# Reading the interface between a minibinder and an HTH crp-type domain protein

The starting design was a helical minibinder of 68 residues, modelled against an HTH crp-type domain-containing protein from Bacillota. The target sequence used may be just one domain of that protein.

Target: MGIKLFLNDYYDLLKFMHDNEVVILDEKVIPLTQQEIATTLKCSKMKINSMFSILQKQDYIEKKTRGKYVLTDKAENIIETIETLQ

Starting design: MSLEEIIGILLIKVGEGEIKNEEEAVKELEKLKDNPSQSQKDLVAFLMFQAAKEDPEILKEIGEILAQ

Folding the sequences together gives this model.
Amino acid sequence: MGIKLFLNDYYDLLKFMHDNEVVILDEKVIPLTQQEIATTLKCSKMKINSMFSILQKQDYIEKKTRGKYVLTDKAENIIETIETLQ
Amino acid sequence: MSLEEIIGILLIKVGEGEIKNEEEAVKELEKLKDNPSQSQKDLVAFLMFQAAKEDPEILKEIGEILAQ
Repeated sequence: MGIKLFLNDYYDLLKFMHDNEVVILDEKVIPLTQQEIATTLKCSKMKINSMFSILQKQDYIEKKTRGKYVLTDKAENIIETIETLQ
Repeated sequence: MSLEEIIGILLIKVGEGEIKNEEEAVKELEKLKDNPSQSQKDLVAFLMFQAAKEDPEILKEIGEILAQ
């Protein structure tokens, strides 16, 4: 509870992506487009695209193929650590 | 001292201007905790990424809540 007072929309996006990961042929895949994410999180696609650019630059997500992203181990570790605190 | 309390101390130090970037925050974590794990370092670095977007006075308020 305490640390979640500090967490912002970047964490919310990473957590949402984490919660929607599936494993296909031993590979993690997030089967959502930026538009689907924007619709669900109730923000513009432009905002989601901007956040993806920043998260990718900071090494929290990685582009796999056209329009497909995965969380890096760095992001997975962050989410696991925070969720273990609560 | 719990990780949450340590994070509180780090946020206060960021709000006071003592910690200015991710590297300094991780070094301070290393002073406060013997042999922090890579996951703990990654978390602290992520929190600095978020802190860069926040008002220093708000950081100190949150930090005080966490460090109590």

Helix 3 of the binder made most of the contact. Its Phe46 sat among the target's Tyr11, Leu14, Tyr60 and Ile78, and its Phe49 lay against target Tyr10, Ile54 and Gln58. Side chains from binder helices 1, 3 and 4 gathered around the target's Phe6.

Every structure here, and every gain, loss or tie, was computed rather than measured. Each variant was built on the best design so far, called the parent, and compared with it.

## Helix 3 and the patch around target Tyr10

The first variant combined K53F and A67I, and honestly, it looked like an improvement in predicted binding. Binder Lys53 had rested against target Tyr10, and Phe53 kept that partner, plausibly offering the tyrosine ring a broader, stiffer surface. Position 67 had no lasting target contact before or after. That makes Phe53 the easier explanation, but the two were not separated. Both went into the new parent.

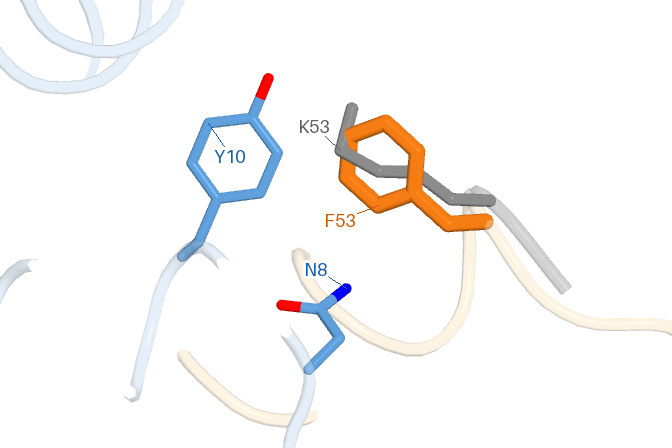
K53F beside target Asn8 and Tyr10, with the old side chain in gray, the new one in orange and target residues in blue. Here and below, any dashes link polar atoms that lie close in one sampled model; the text counts only contacts that most of the models share.

Next came F49I with I62S, whose predicted standing was far below the parent's. In the parent, Phe49 reached target Tyr10, Ile54, Leu55, Gln58 and Tyr60, whereas the shorter isoleucine missed Ile54 and Leu55. Ser62 only grazed target Phe6, which Ile62 had covered, and binder Glu4 and Asp42 lost their hydrogen bonds to the target. Either mutation could have been responsible.

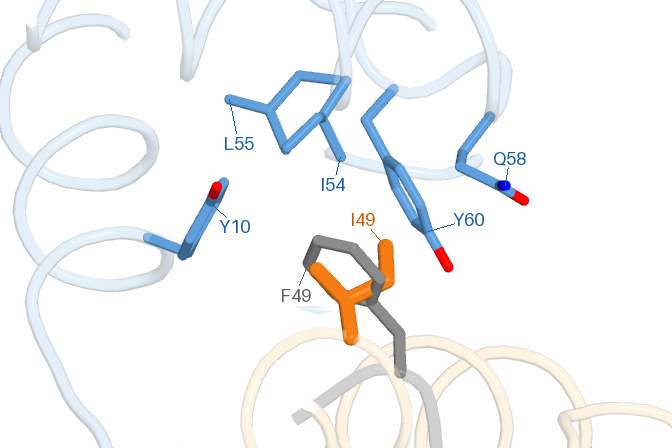
F49I with target Tyr10, Ile54, Leu55, Gln58 and Tyr60.

Once V44A was in the sequence, predicted affinity was about unchanged. Although position 44 lies on helix 3, neither valine nor alanine engaged the target there. Some contacts shifted elsewhere, including losses at target Ile3 and Thr81 and a gain at Leu5, with no clear net effect. The parent kept Val44.

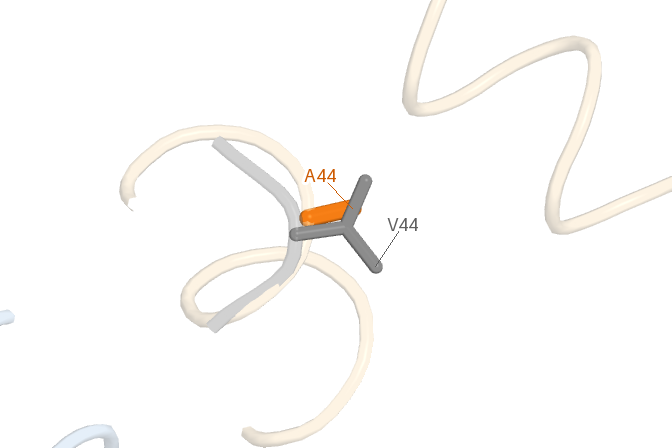
V44A on binder helix 3, with no target residue near enough to draw.

Against the target, the form with V14I and Q40E was predicted to perform better than the parent. Neither position 14 on helix 1 nor position 40 on helix 3 held a target contact in either design. Elsewhere, binder Ala51 picked up target Phe6 and binder Ile62 picked up Leu5, while binder Leu47 let go of Ile3. These indirect shifts do not clearly explain the gain. Both mutations were carried forward.

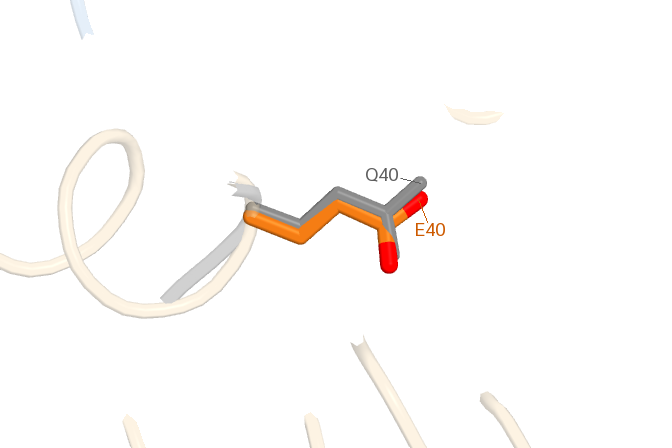
Q40E on binder helix 3, with no target residue within drawing range.

Given S39Y and F53T, modelled binding dropped. Tyr39 kept the serine's contact with target Asn77 and added a hydrogen bond to target Glu80, plus one through backbone to Thr81. At the other end of helix 3, Thr53 no longer reached target Tyr10, and binder Gln50 lost a hydrogen bond to target Asn8. Those losses may have outweighed the new polar contacts, and the pair was left behind.

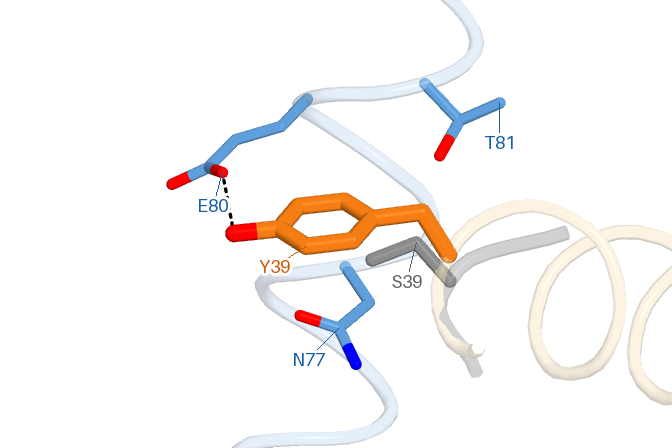
S39Y with target Asn77, Glu80 and Thr81.

Following N21D and F49K, predicted binding was sharply reduced. Position 21, in a binder loop, stayed clear of the target. Lys49 still met target Gln58 and Tyr60 but gave up Tyr10, Ile54 and Leu55, and it brought a positive charge close to target Lys74. Lost hydrophobic contact and charge repulsion are the likely causes, although N21D was not tested alone.

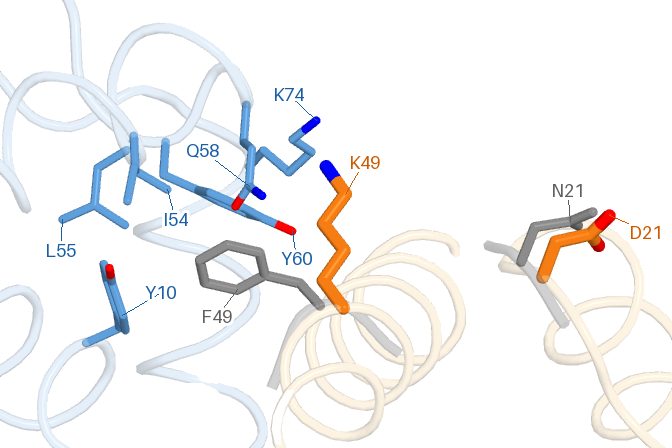
F49K and N21D, with target Tyr10, Ile54, Leu55, Gln58, Tyr60 and Lys74.

## The flanking helices and the middle of helix 3

The L3H mutant, frankly, looked like a big step backward in the prediction. Leu3, at the start of binder helix 1, leaned on target Leu85, and histidine did too. However, binder Leu43 lost target Thr81, and binder Ala51 lost Phe6. A polar imidazole is probably a poor partner for leucine and may have nudged the whole binder, though the contacts only partly explain so large a drop.

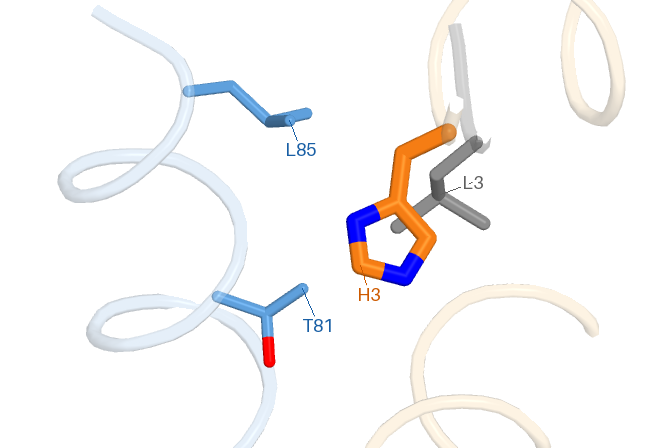
L3H with target Thr81 and Leu85.

F49I then appeared on its own, and its computed standing was far behind the parent's. Ile49 again fell short of target Ile54 and Leu55. Binder Phe46 and Asp42 found some new contacts, but helix 3 lost its hold on target Asn77 and Thr81. So F49I was damaging without I62S, which suggests that this site needs the reach and flat shape of a phenyl ring as well as its hydrophobicity.

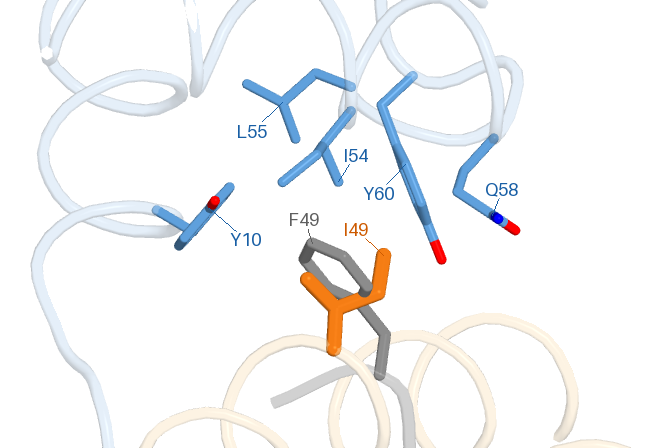
The single mutation F49I, with target Tyr10, Ile54, Leu55, Gln58 and Tyr60.

With F53Y and I65W in the sequence, expected affinity was lower. Tyr53 did not hold on to target Tyr10, despite being aromatic. On helix 4, Ile65 had lain against target Leu5, while the bulkier Trp65 merely brushed Gly2. Binder Ile62 also came away from Leu5, and binder Gln50 traded a hydrogen bond to target Asn8 for one to the Phe6 backbone. With both sites disturbed, the blame could not be divided.

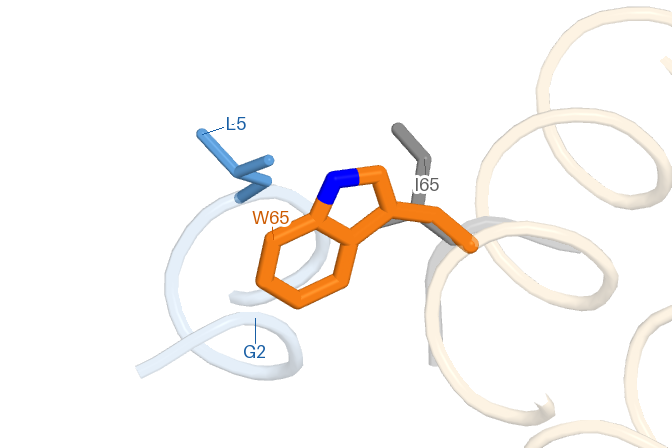
I65W with target Gly2 and Leu5.

The form carrying F46S and L47Q performed far worse than the parent in the prediction. It could not be placed reliably on the target, so only the old contacts are informative. Phe46 had filled the space among target Tyr11, Leu14, Tyr60 and Ile78, and Leu47 had touched target Phe6. Making both polar presumably removed much of the interface's hydrophobic center.

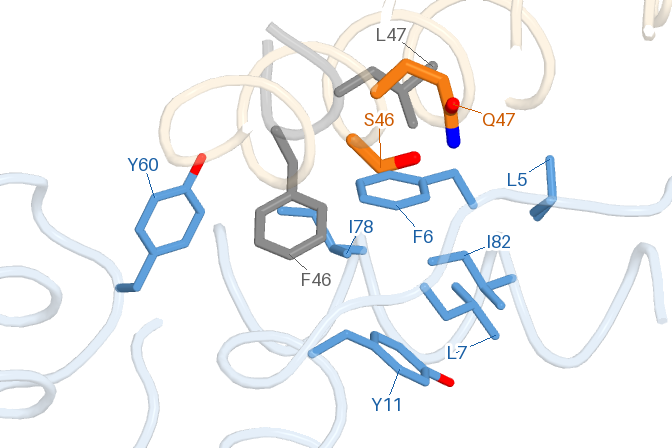
F46S and L47Q, with target Leu5, Phe6, Leu7, Tyr11, Tyr60, Ile78 and Ile82.

## Around target Phe6 and Ile3

Predicted binding, given L43F and A51L, fell steeply. Phe43 kept the leucine's contacts with target Thr81 and Ile82 and also reached Phe6, which Leu51 touched just as alanine had. Binder Gln50, meanwhile, stopped resting against Phe6 and swapped a hydrogen bond to target Asn8 for one to the Phe6 backbone. A reasonable reading is that the larger side chains crowded a site that was already full.

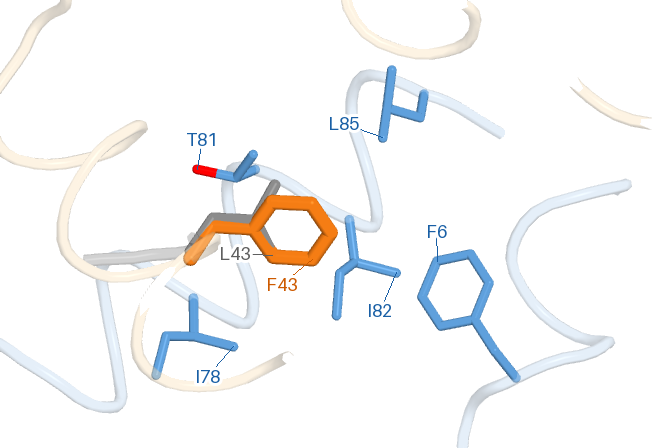
L43F with target Phe6, Ile78, Thr81, Ile82 and Leu85.

After I7F and F49Y, computed binding was greatly reduced, and no trustworthy arrangement of the complex emerged. Ile7 on binder helix 1 had sat against target Ile3, where a phenyl ring may be too large. Tyr49 would add a hydroxyl near target Ile54 and Leu55, whose side chains cannot hydrogen-bond to it. Either could account for the result.

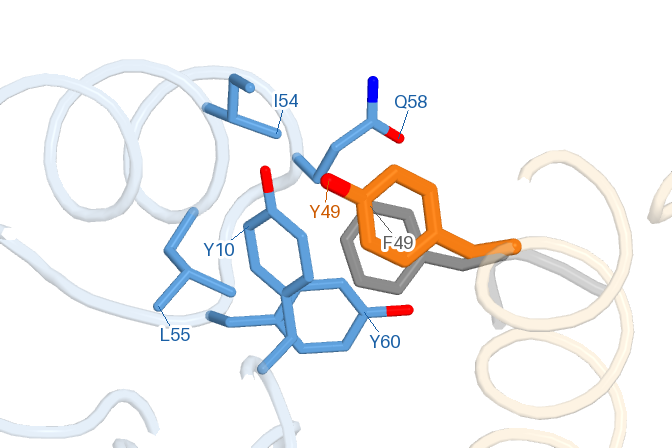
F49Y with target Tyr10, Ile54, Leu55, Gln58 and Tyr60.

The mutant pairing A51L with F53T honestly looked like a major setback for predicted binding. Leu51 made only glancing contact with target Phe6, and Thr53 again lost target Tyr10. Binder Gln50 and Leu59 also came off Phe6, and Gln50 lost a hydrogen bond to target Asn8. Both variants containing Leu51 thus fared badly, consistent with a space sized for alanine, though A51L was never isolated.

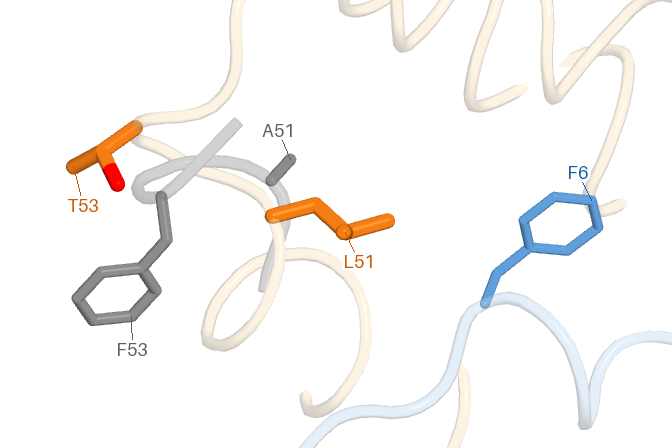
F53T and A51L near target Phe6, with the parent binder superimposed on the variant's pose.

For the single mutation L47V, the predicted standing was above the parent's. Valine touched target Phe6 as leucine had, and no other contact changed, so the contacts do not explain the gain. Possibly the smaller hydrophobic side chain fitted more comfortably among the binder residues surrounding that ring. This variant became the parent.

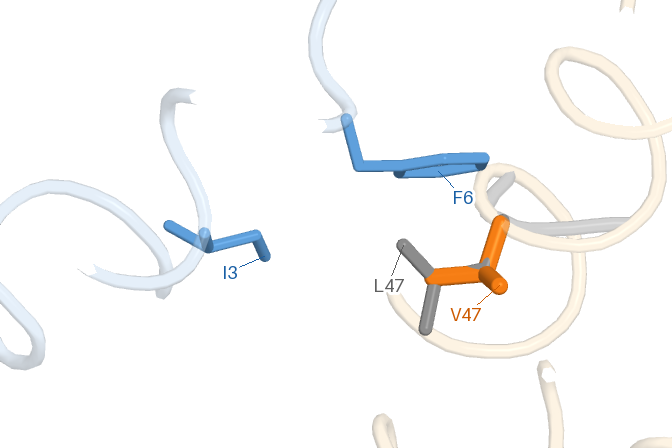
L47V with target Ile3 and Phe6.

## The polar contacts and the surface around target Tyr60

Once E4D and A45S were introduced, predicted affinity was lower. Binder Glu4 had hydrogen-bonded to the backbone of target Ile3. Aspartate, a methylene shorter, lost that bond and only skimmed target Leu85. Position 45 stayed at the fringe of target Tyr60 with either side chain, and binder Leu43 lost target Thr81. Reduced reach at position 4 is a plausible cause, but Ser45 may have contributed.

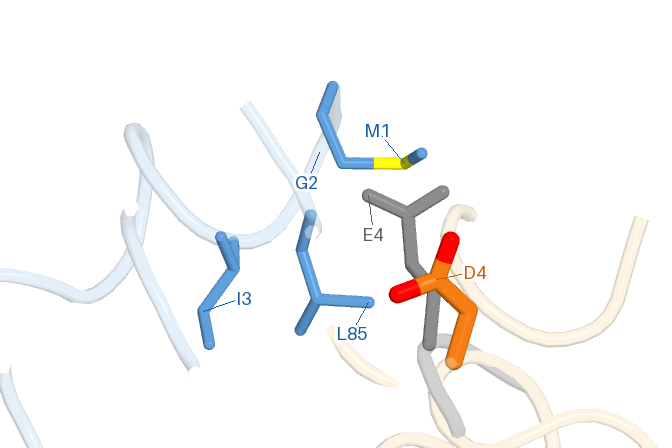
E4D with target Met1, Gly2, Ile3 and Leu85.

Against the target, the D42Q and L43W form was predicted to do far worse than the parent, and its binding position was too uncertain to interpret. Asp42 had hydrogen-bonded to target Asn77 and lain beside Lys74, a sensible place for a negative charge. Leu43 had fitted against target Thr81 and Ile82. Both variants with an aromatic residue at 43 did poorly, which hints at limited room, although each carried a second mutation.

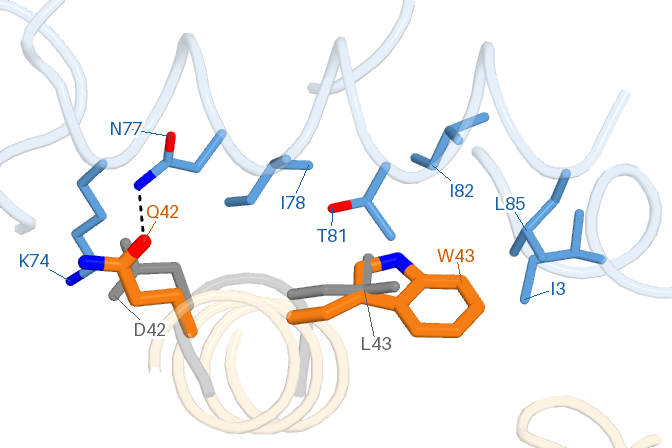
L43W and D42Q, with target Ile3, Lys74, Asn77, Ile78, Thr81, Ile82 and Leu85.

Given A45L and F49R, modelled binding dropped a long way. Leu45 lost the alanine's faint contact with target Tyr60. Arg49 hydrogen-bonded to that tyrosine but, like lysine earlier, abandoned target Tyr10, Ile54 and Leu55 and put positive charge near Lys74. Hydrogen bonds to target Asn77 and the Asn8 backbone also disappeared. The new bond apparently could not make up for these losses.

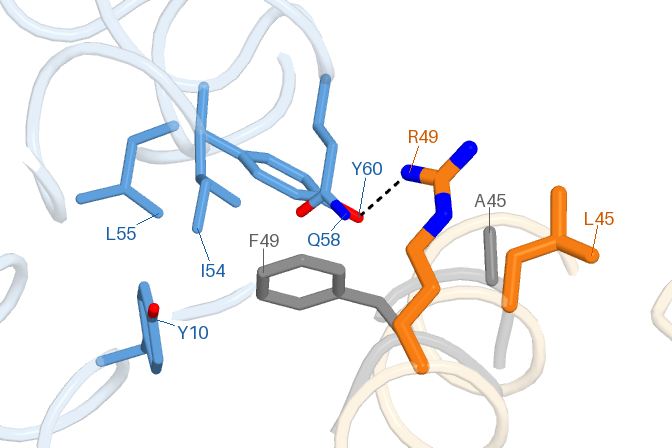
F49R and A45L, with target Tyr10, Ile54, Leu55, Gln58 and Tyr60.

Following E22G and F46I, predicted binding was much weaker, with no dependable model of the complex. Binder Glu22 had been only marginally in touch with target Gln58, Tyr60 and Lys74, but glycine could have loosened helix 2. The branched Ile46 probably could not fill the space left by the phenyl ring.

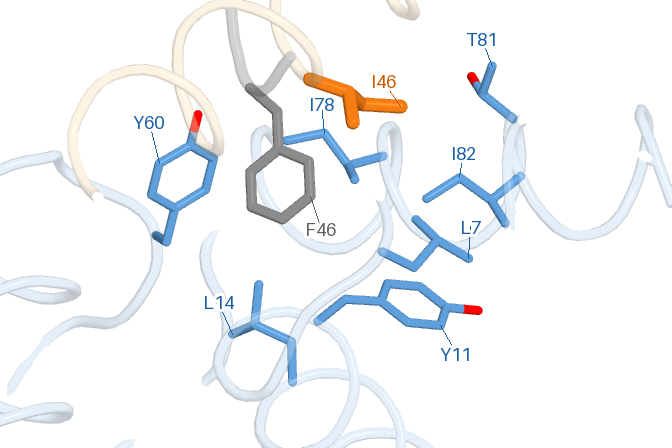
F46I with target Leu7, Tyr11, Leu14, Tyr60, Ile78, Thr81 and Ile82.

The mutant with E4K and F46L, to be honest, looked like a large step backward in predicted affinity. Lys4 lost the hydrogen bond to the backbone of target Ile3. Leu46 retained target Tyr60 and Ile78 but no longer reached Tyr11 or Leu14, and helix 3 lost contact with target Asn77 and Thr81. This fits a need for a full ring at 46, though E4K may share the blame.

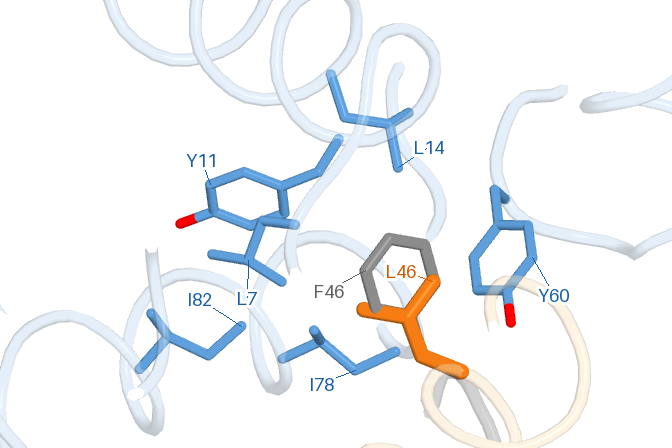
F46L with target Leu7, Tyr11, Leu14, Tyr60, Ile78 and Ile82.

## The whole interface

The best design overall was the L47V variant, which also carried V14I, Q40E, K53F and A67I. It was predicted to bind far better than the starting design, and its interface was modelled with confidence.

Final design: MSLEEIIGILLIKIGEGEIKNEEEAVKELEKLKDNPSQSEKDLVAFVMFQAAFEDPEILKEIGEILIQ

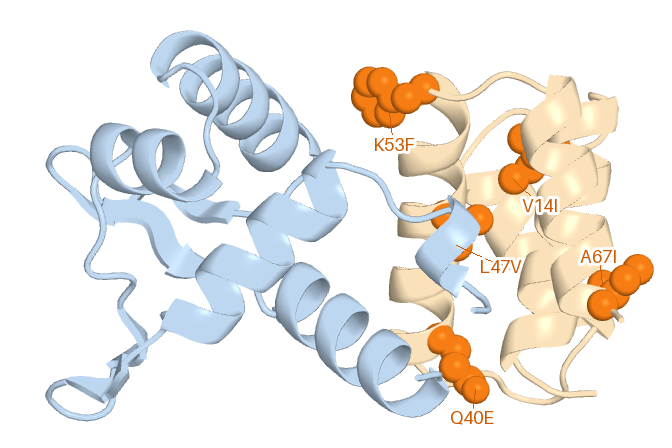
The final complex, with the target in pale blue, the binder in pale orange and side chains that differ from the start as orange spheres.

For this target, the predictions favored a helix presenting phenylalanines: binder Phe46 among target Tyr11, Leu14, Tyr60 and Ile78, binder Phe49 reaching target Ile54 and Leu55, and binder Phe53 against target Tyr10. The evidence was cleanest at 49, where a single mutation was enough to do severe damage. Around target Phe6, they favored compact hydrophobic residues, namely binder Val47 and probably Ala51, alongside aliphatic side chains from helices 1 and 4. Leucine suited binder positions 3 and 43, facing target Leu85, Thr81 and Ile82.

The best design also retained hydrogen bonds from binder Glu4 to the target's Ile3 backbone, from binder Asp42 to target Asn77, and from binder Gln50 to the backbone of target Asn8 and Tyr11. Bearing in mind that most mutations came in pairs, the predictions argued against polar residues at the hydrophobic contacts, aliphatic or tyrosine stand-ins for the phenylalanines, positive charge near target Lys74, and extra bulk around target Phe6.